# Fitting a helical minibinder to a Sel1 repeat protein

How do we cover a surface where aromatic and aliphatic side chains lie among amides and carboxylates? Burying the greasy groups is generally favorable, but every polar group buried alongside them gives up water and needs a new partner. That is the problem posed by this site on a Sel1 repeat-containing protein from Succinivibrio.

Here is the target: MIRTLSKVISLVLCTMSFMSAADDKNEHELPVEQCNQNSAEACEHIGMYYTNVVGDDSKALLFFQKGCELNAKESCTFSGNIFSYGVVVDKDMEKALNYYEKGCELKDGIACNLLGSFYENGENVDKDQKKAFYYYTRACNEGDWAQACETLKEISEK

And here is our starting minibinder, 89 residues long: SNEEGKLRHFATFVGYILNDYVNGKISLEEAIFKLEEMGGSKEEKEFGDIVIELLEENAEEIKKDPKAYKEFVKKLDEILEEIIKRLEQ

The two are predicted to dock like this:
């Protein structure tokens, strides 16, 4: 049951359940025009709807990519995830890294932490301890990512 | 598969929720509520239920001890990968 993540989206679905014909007419009640007019929040909202409610990551990717272009940090991270996993598109770690880089620049802690891990372990990149330290530092300090703060302490104690 | 991708996206949301909890941005009750309302697939609900159980058992420790929190996340990652392996069978 996808009630928590889609509470905003579920609110739309709840209103549609009261009026069947209105539900069909406003099936998604998605802010598509606002996204077309470059609202990052609208684009991300639509991407979340497609991934969490519809289960269509191919469509979600289109809206997440635009959300990322408009500097929605989580949209960048979700775009990177889709290319990293290679489930609905061919796996493309170069694209994934580029999206994670932008997510990290926008201070998304999970994106910065993922980059730190990739360089620490040499996952689809050559190991680079200086880059790992750089990205973990950004995850901790700029991304407020508690896990990365502990990782930095562990690296310092070695 | 679409189910693997959905489960990995679900785990990303779990990560955001847990980070908010340990940073004091949301209460334990709020974290559990968000985890309970997430997930539509069998595997998403399975993982979410495991996260809730372990979170309830470890809530105070992971909030107070960053090493405990990091080990908690590592355990969840291992469980997630075991569930994903079953999807690939």
């Amino acid at each position: 049951m996808i009630r928590t993540l889609s509470k905003v989206i579920s609110l739309v679905l709840c209103t549609m359940s009261f009026m069947s014909a209105a539900d069909d007419k406003n099936e998604h009640e998605l802010p598509v025009e606002q996204c077309n007019q470059n609202s990052a929040e609208a684009c991300e909202h639509i991407g979340m709807y497609y991934t969490n409610v519809v289960g269509d990551d191919s469509k979600a990717l289109l809206f997440f990519q635009k959300g990322c272009e408009l500097n929605a940090k989580e949209s960048c991270t979700f775009s990177g995830n889709i290319f990293s996993y290679g489930v609905v598109v061919d796996k493309d770690m170069e694209k994934a890294l580029n999206y994670y880089e932008k997510g990290c620049e926008l201070k998304d802690g999970i994106a910065c932490n993922l980059l730190g891990s990739f360089y620490e372990n040499g996952e689809n990149v050559d190991k680079d301890q200086k880059k790992a330290f750089y990205y973990y530092t950004r995850a901790c300090n700029e991304g407020d990512w508690a896990q990365a703060c502990e990782t930095l302490k562990e690296i310092s104690e070695k | 598969s679409n189910e693997e991708g959905k489960l990995r996206h679900f785990a990303t949301f779990v990560g955001y929720i847990l980070n908010d909890y340990v940073n004091g941005k949301i209460s334990l009750e709020e974290a559990i509520f968000k985890l309970e309302e997430m997930g539509g697939s069998k595997e998403e609900k399975e993982f979410g239920d495991i996260v809730i159980e372990l979170l309830e058992e470890n809530a105070e420790e992971i909030k107070k001890d960053p090493k405990a929190y990091k080990e908690f996340v590592k355990k969840l990652d291992e469980i997630l990968e075991e569930i994903i392996k079953r999807l690939e069978q």

The structures and binding effects we discuss are computed rather than measured, and they may be mistaken. Each design makes one mutation in the running best and is compared with it.

## 1. H9->L

We begin in the binder's helix 1, where H9 rests against target F78, N81 and I82. The predicted effect of H9->L on binding, judged against the running best, is an improvement, and we carry it forward.

The pose shifts. Leucine keeps target N81 and I82 and trades F78 for Y85 and V87, while binder K6 gains a salt bridge to target D57. A nonpolar side chain probably suits this largely greasy patch, though the new bridge may contribute too.

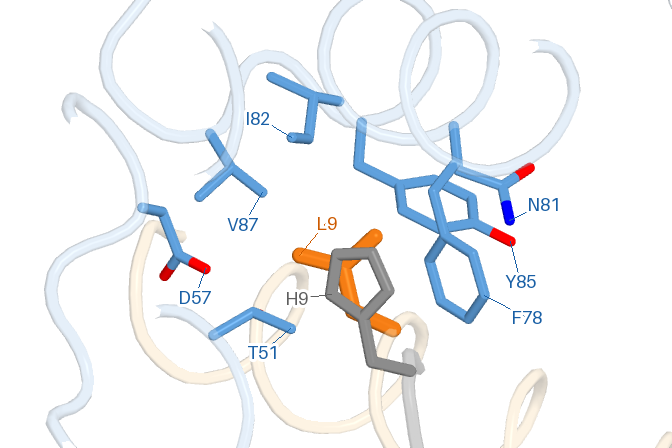
H9->L near target F78, N81, I82, Y85 and V87, with the old side chain gray, the new one orange and target residues blue. Throughout, dashed lines are the polar contacts of just the one model drawn; some don't hold up in repeat predictions, and the text doesn't count them.

## 2. T12->W

One turn along, binder T12 touches target F78 and hydrogen-bonds to N81. T12->W: a far worse binder, by prediction, so threonine stays.

Tryptophan reaches target N81, Y85, I110 and L114 and hydrogen-bonds to Y85. But the bond to N81 disappears, as does one from binder N2 to the backbone of target V88. The bulky ring may keep the helix from seating properly.

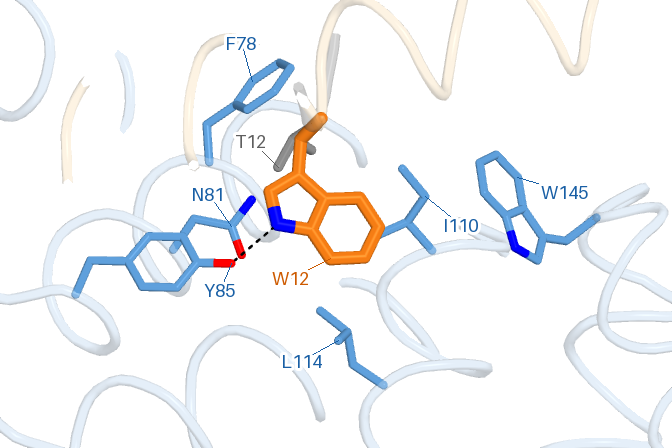
T12->W among target F78, N81, Y85, I110 and L114.

## 3. E53->L

Binder E53, in helix 3, has no lasting contact with the target. With E53->L in place, predicted binding stays about level, and the running best stands.

Leucine finds no steady partner either, so it presumably has no target surface to bury.

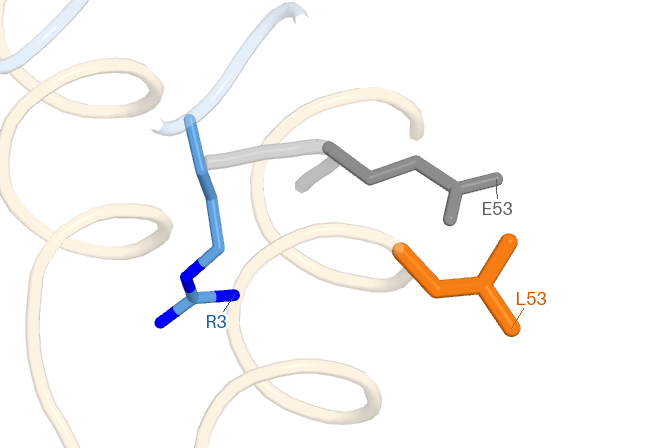
E53->L, shown with target R3.

## 4. E53->Q

Now the same unpartnered glutamate becomes its neutral amide. The modelled effect of E53->Q on binding is roughly neutral, and we keep E53.

Glutamine also forms no stable contact. Taken with leucine, it suggests that the charge here matters little to the interface.

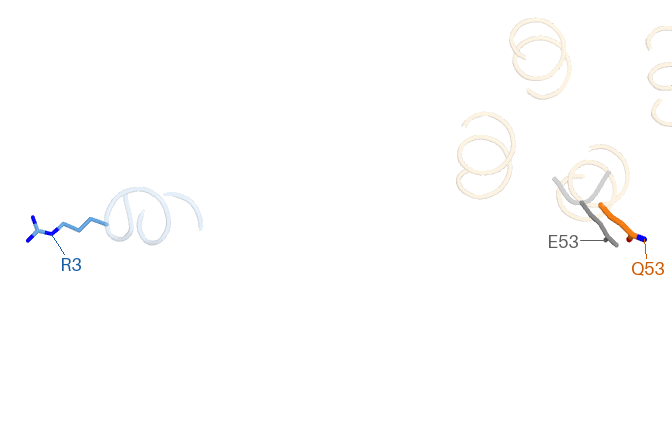
E53->Q, shown with target R3.

## 5. K70->S

In helix 4, binder K70 lies along target E150 and E154, with a hydrogen bond to T151 and a salt bridge to E154. K70->S: little change in predicted binding, so lysine remains.

Serine touches target E150 and hydrogen-bonds to Q147, and binder K74 takes over the bridge to E154. Meanwhile, binder K25 loses its bridge to target D144, and binder Y69 leaves Q147. These gains and losses plausibly cancel.

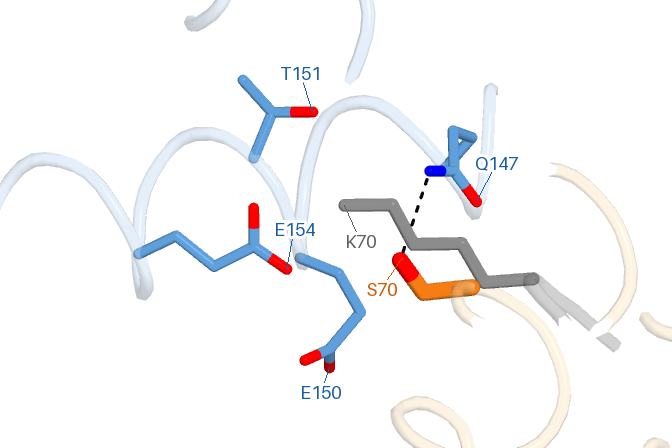
K70->S beside target Q147, E150, T151 and E154.

## 6. N19->V

Back in helix 1, binder N19 leans on target W145 and hydrogen-bonds to the backbone of D144 and A146. With N19->V in place, computed binding falls sharply, and we keep asparagine.

Valine still meets target W145, but its side chain cannot hydrogen-bond, and binder Y69 also loses contact with target Q147. The likely cost is target backbone left without a polar partner.

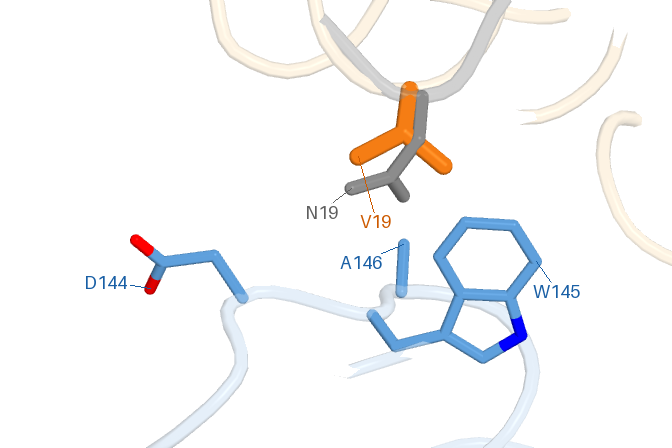
N19->V beside target D144, W145 and A146.

## 7. G40->A

Binder G40 sits in a loop and only grazes target N52. Judged against the running best, the predicted effect of G40->A is an improvement in binding. Our running best now carries both L9 and A40.

Alanine contacts target V53, and its backbone hydrogen-bonds to the backbone of target N52. A methyl group adds nonpolar surface and restricts the chain's flexibility, so it may hold the loop in a shape suited to that bond.

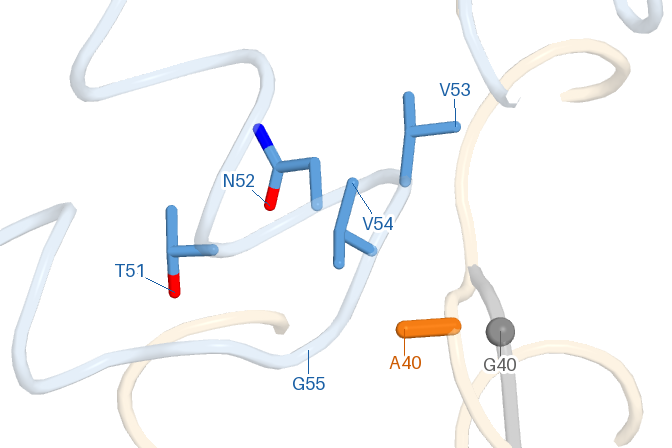
G40->A alongside target N52, V53 and their neighbors.

## 8. F33->E

Binder F33, in helix 2, makes no persistent contact with the target. F33->E: essentially no change in modelled binding, and the mutation is set aside.

Glutamate does not engage the target either, which probably explains why such different chemistry is tolerated.

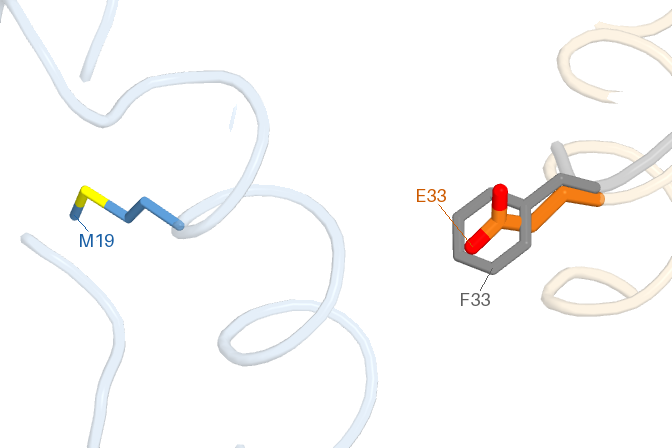
F33->E, shown with target M19.

## 9. N19->Y

We return to binder N19, which touches target W145 and bonds to the backbone on either side of it. With N19->Y in place, predicted binding falls steeply, so N19 stays.

Tyrosine contacts target I110 and W145 and bonds instead to the G143 backbone. The pose moves: binder T12 exchanges target F78 for contacts with N81 and Y85, binder F13 reaches target F64, and binder N2 and N23 lose their bonds to the target backbone. Valine and tyrosine both give up the bonds to D144 and A146, which suggests that the short amide's geometry matters.

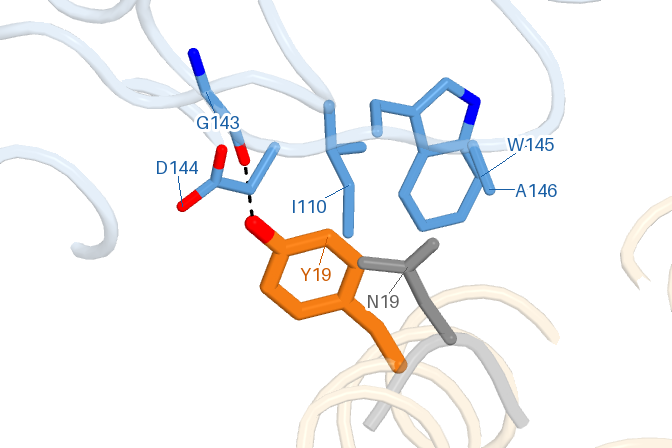
N19->Y near target I110, G143, D144, W145 and A146.

## 10. V73->S

Binder V73, in helix 4, sits against target Q147. The computed effect of V73->S on binding is about neutral, and valine remains.

Serine hydrogen-bonds to that same glutamine, apparently an even exchange for the nonpolar contact.

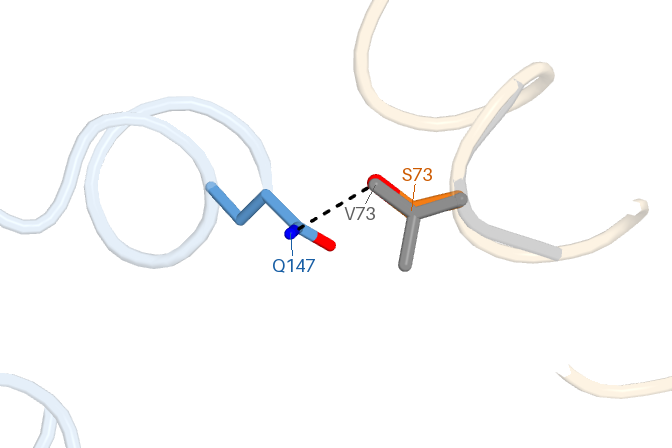
V73->S beside target Q147.

## 11. Y16->R

In helix 1, binder Y16 nestles among target E74, F78, D108 and I110, hydrogen-bonding to D108. Y16->R: a worse predicted binder, and we keep tyrosine.

Arginine forms salt bridges with target E74 and D108 and still touches F78 and I110. However, binder L9 loses target Y85 and V87, and binder T12 loses F78. The charge pairs may not repay the cost of shedding water and loosening the packing along the helix.

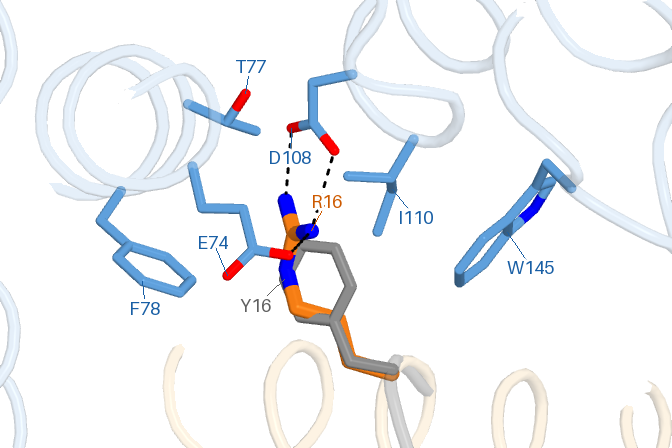
Y16->R among target E74, F78, D108 and I110.

## 12. E37->L

Binder E37, in helix 2, just brushes target V53. With E37->L in place, modelled binding falls a long way, and glutamate stays.

Leucine contacts target L11, near the target's N-terminus and outside the main site. An added greasy group might encourage a competing arrangement, but the contacts do not explain so large a loss.

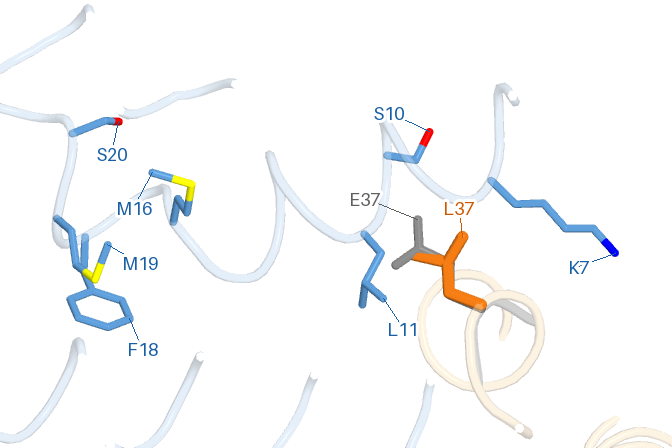
E37->L with target L11 and others of the N-terminal stretch, including M16 and F18.

## 13. Y16->M

Consider binder Y16 again, lying against target E74, F78 and I110 and bonded to D108. The predicted effect of Y16->M on binding is a reduction, so the running best is unchanged.

Methionine retains target F78 and I110 but neither acid. Binder F13 gains target F64, while binder L9, T12 and K70 lose contact with target V87, F78 and E150, respectively. Both flexible replacements disturb packing elsewhere, so tyrosine's advantage may be a rigid ring combined with a polar tip.

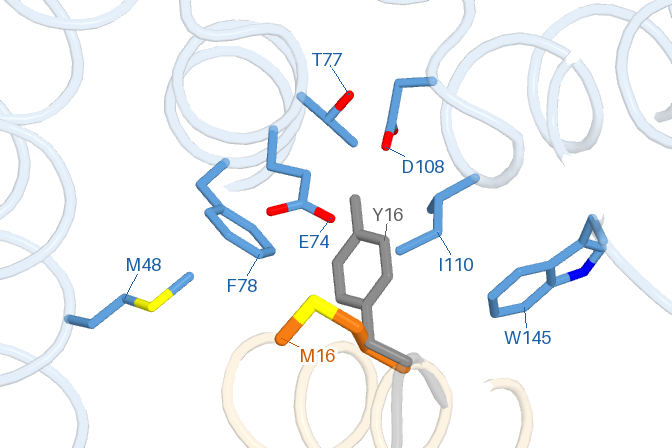
Y16->M among target E74, F78, D108 and I110.

## 14. P66->N

Binder P66, in helix 4, makes glancing contact with target E150. P66->N: no appreciable change in expected binding, and proline remains.

The pose shifts, yet asparagine merely skims target A146, C149 and E150, probably too lightly to matter.

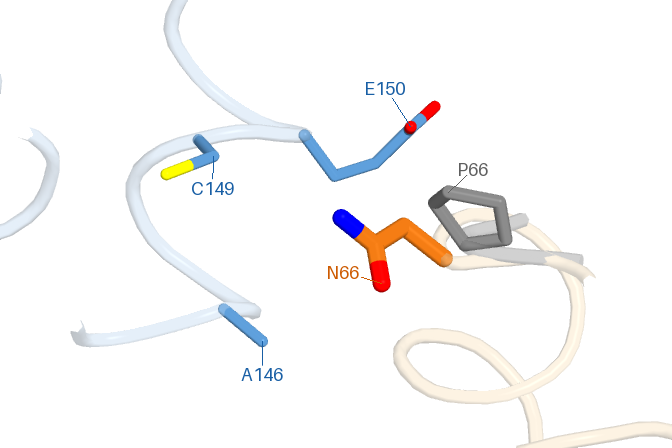
P66->N near target A146, C149 and E150.

## 15. G5->Y

Early in helix 1, binder G5 is only just in reach of target Y85 and V87. With G5->Y in place, predicted binding drops heavily, and we keep glycine.

Tyrosine meets target D57, I82, Y85 and V87 and hydrogen-bonds to D57. But binder L9 swaps target V87 for F78, and binder N2 loses its bond to the target V88 backbone. The ring seems to gain its contacts by crowding out its neighbors.

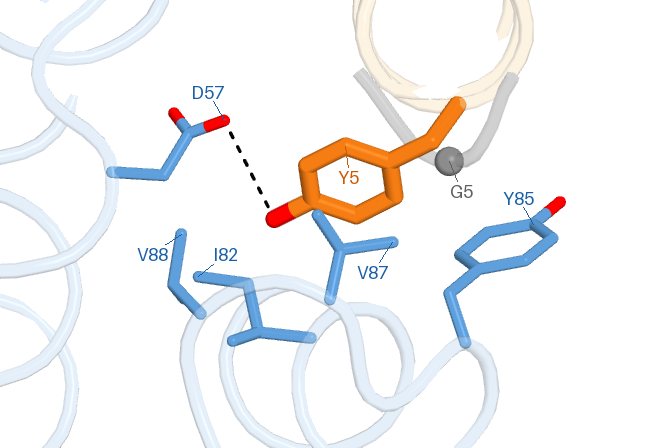
G5->Y among target D57, I82, Y85, V87 and V88.

## What this target wants

The best design overall carries H9->L and G40->A. It is predicted to bind far better than the start, and its interface is modelled with confidence.

Here is its sequence: SNEEGKLRLFATFVGYILNDYVNGKISLEEAIFKLEEMGASKEEKEFGDIVIELLEENAEEIKKDPKAYKEFVKKLDEILEEIIKRLEQ

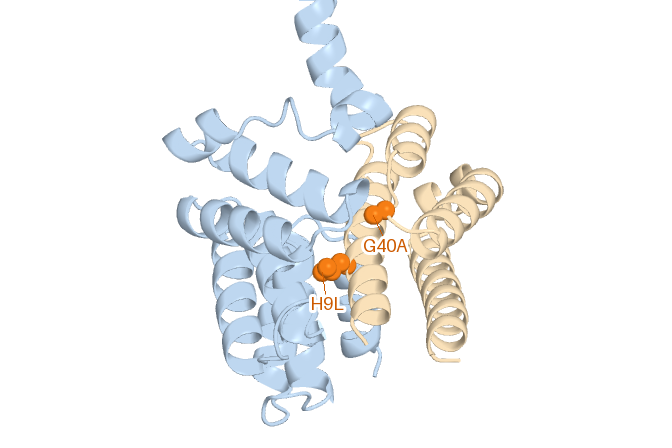
The whole final complex, with the target pale blue, the binder pale orange and the side chains from H9->L and G40->A as orange spheres.

The predictions favor an interface carried by the binder's helix 1. They favor leucine at 9 against target I82, Y85 and V87, and a compact threonine at 12 bonding to target N81. At 16 they prefer tyrosine, which spans target F78 and I110 and reaches D108, and at 19 asparagine, which satisfies the target backbone at D144 and A146. In the binder's loop, alanine at 40 is preferred to glycine beside target N52 and V53.

Binder R8 and F13 also line the interface but remain untested. Helix 4 looks more forgiving at 66, 70 and 73, and the mutations tried at binder positions 33 and 53 make little difference.

The predictions argue against large rings at binder positions 5, 12 and 19, valine at 19, flexible substitutes for Y16, and leucine at 37. What they favor is modest nonpolar additions that leave the existing hydrogen bonds to the target's backbone intact.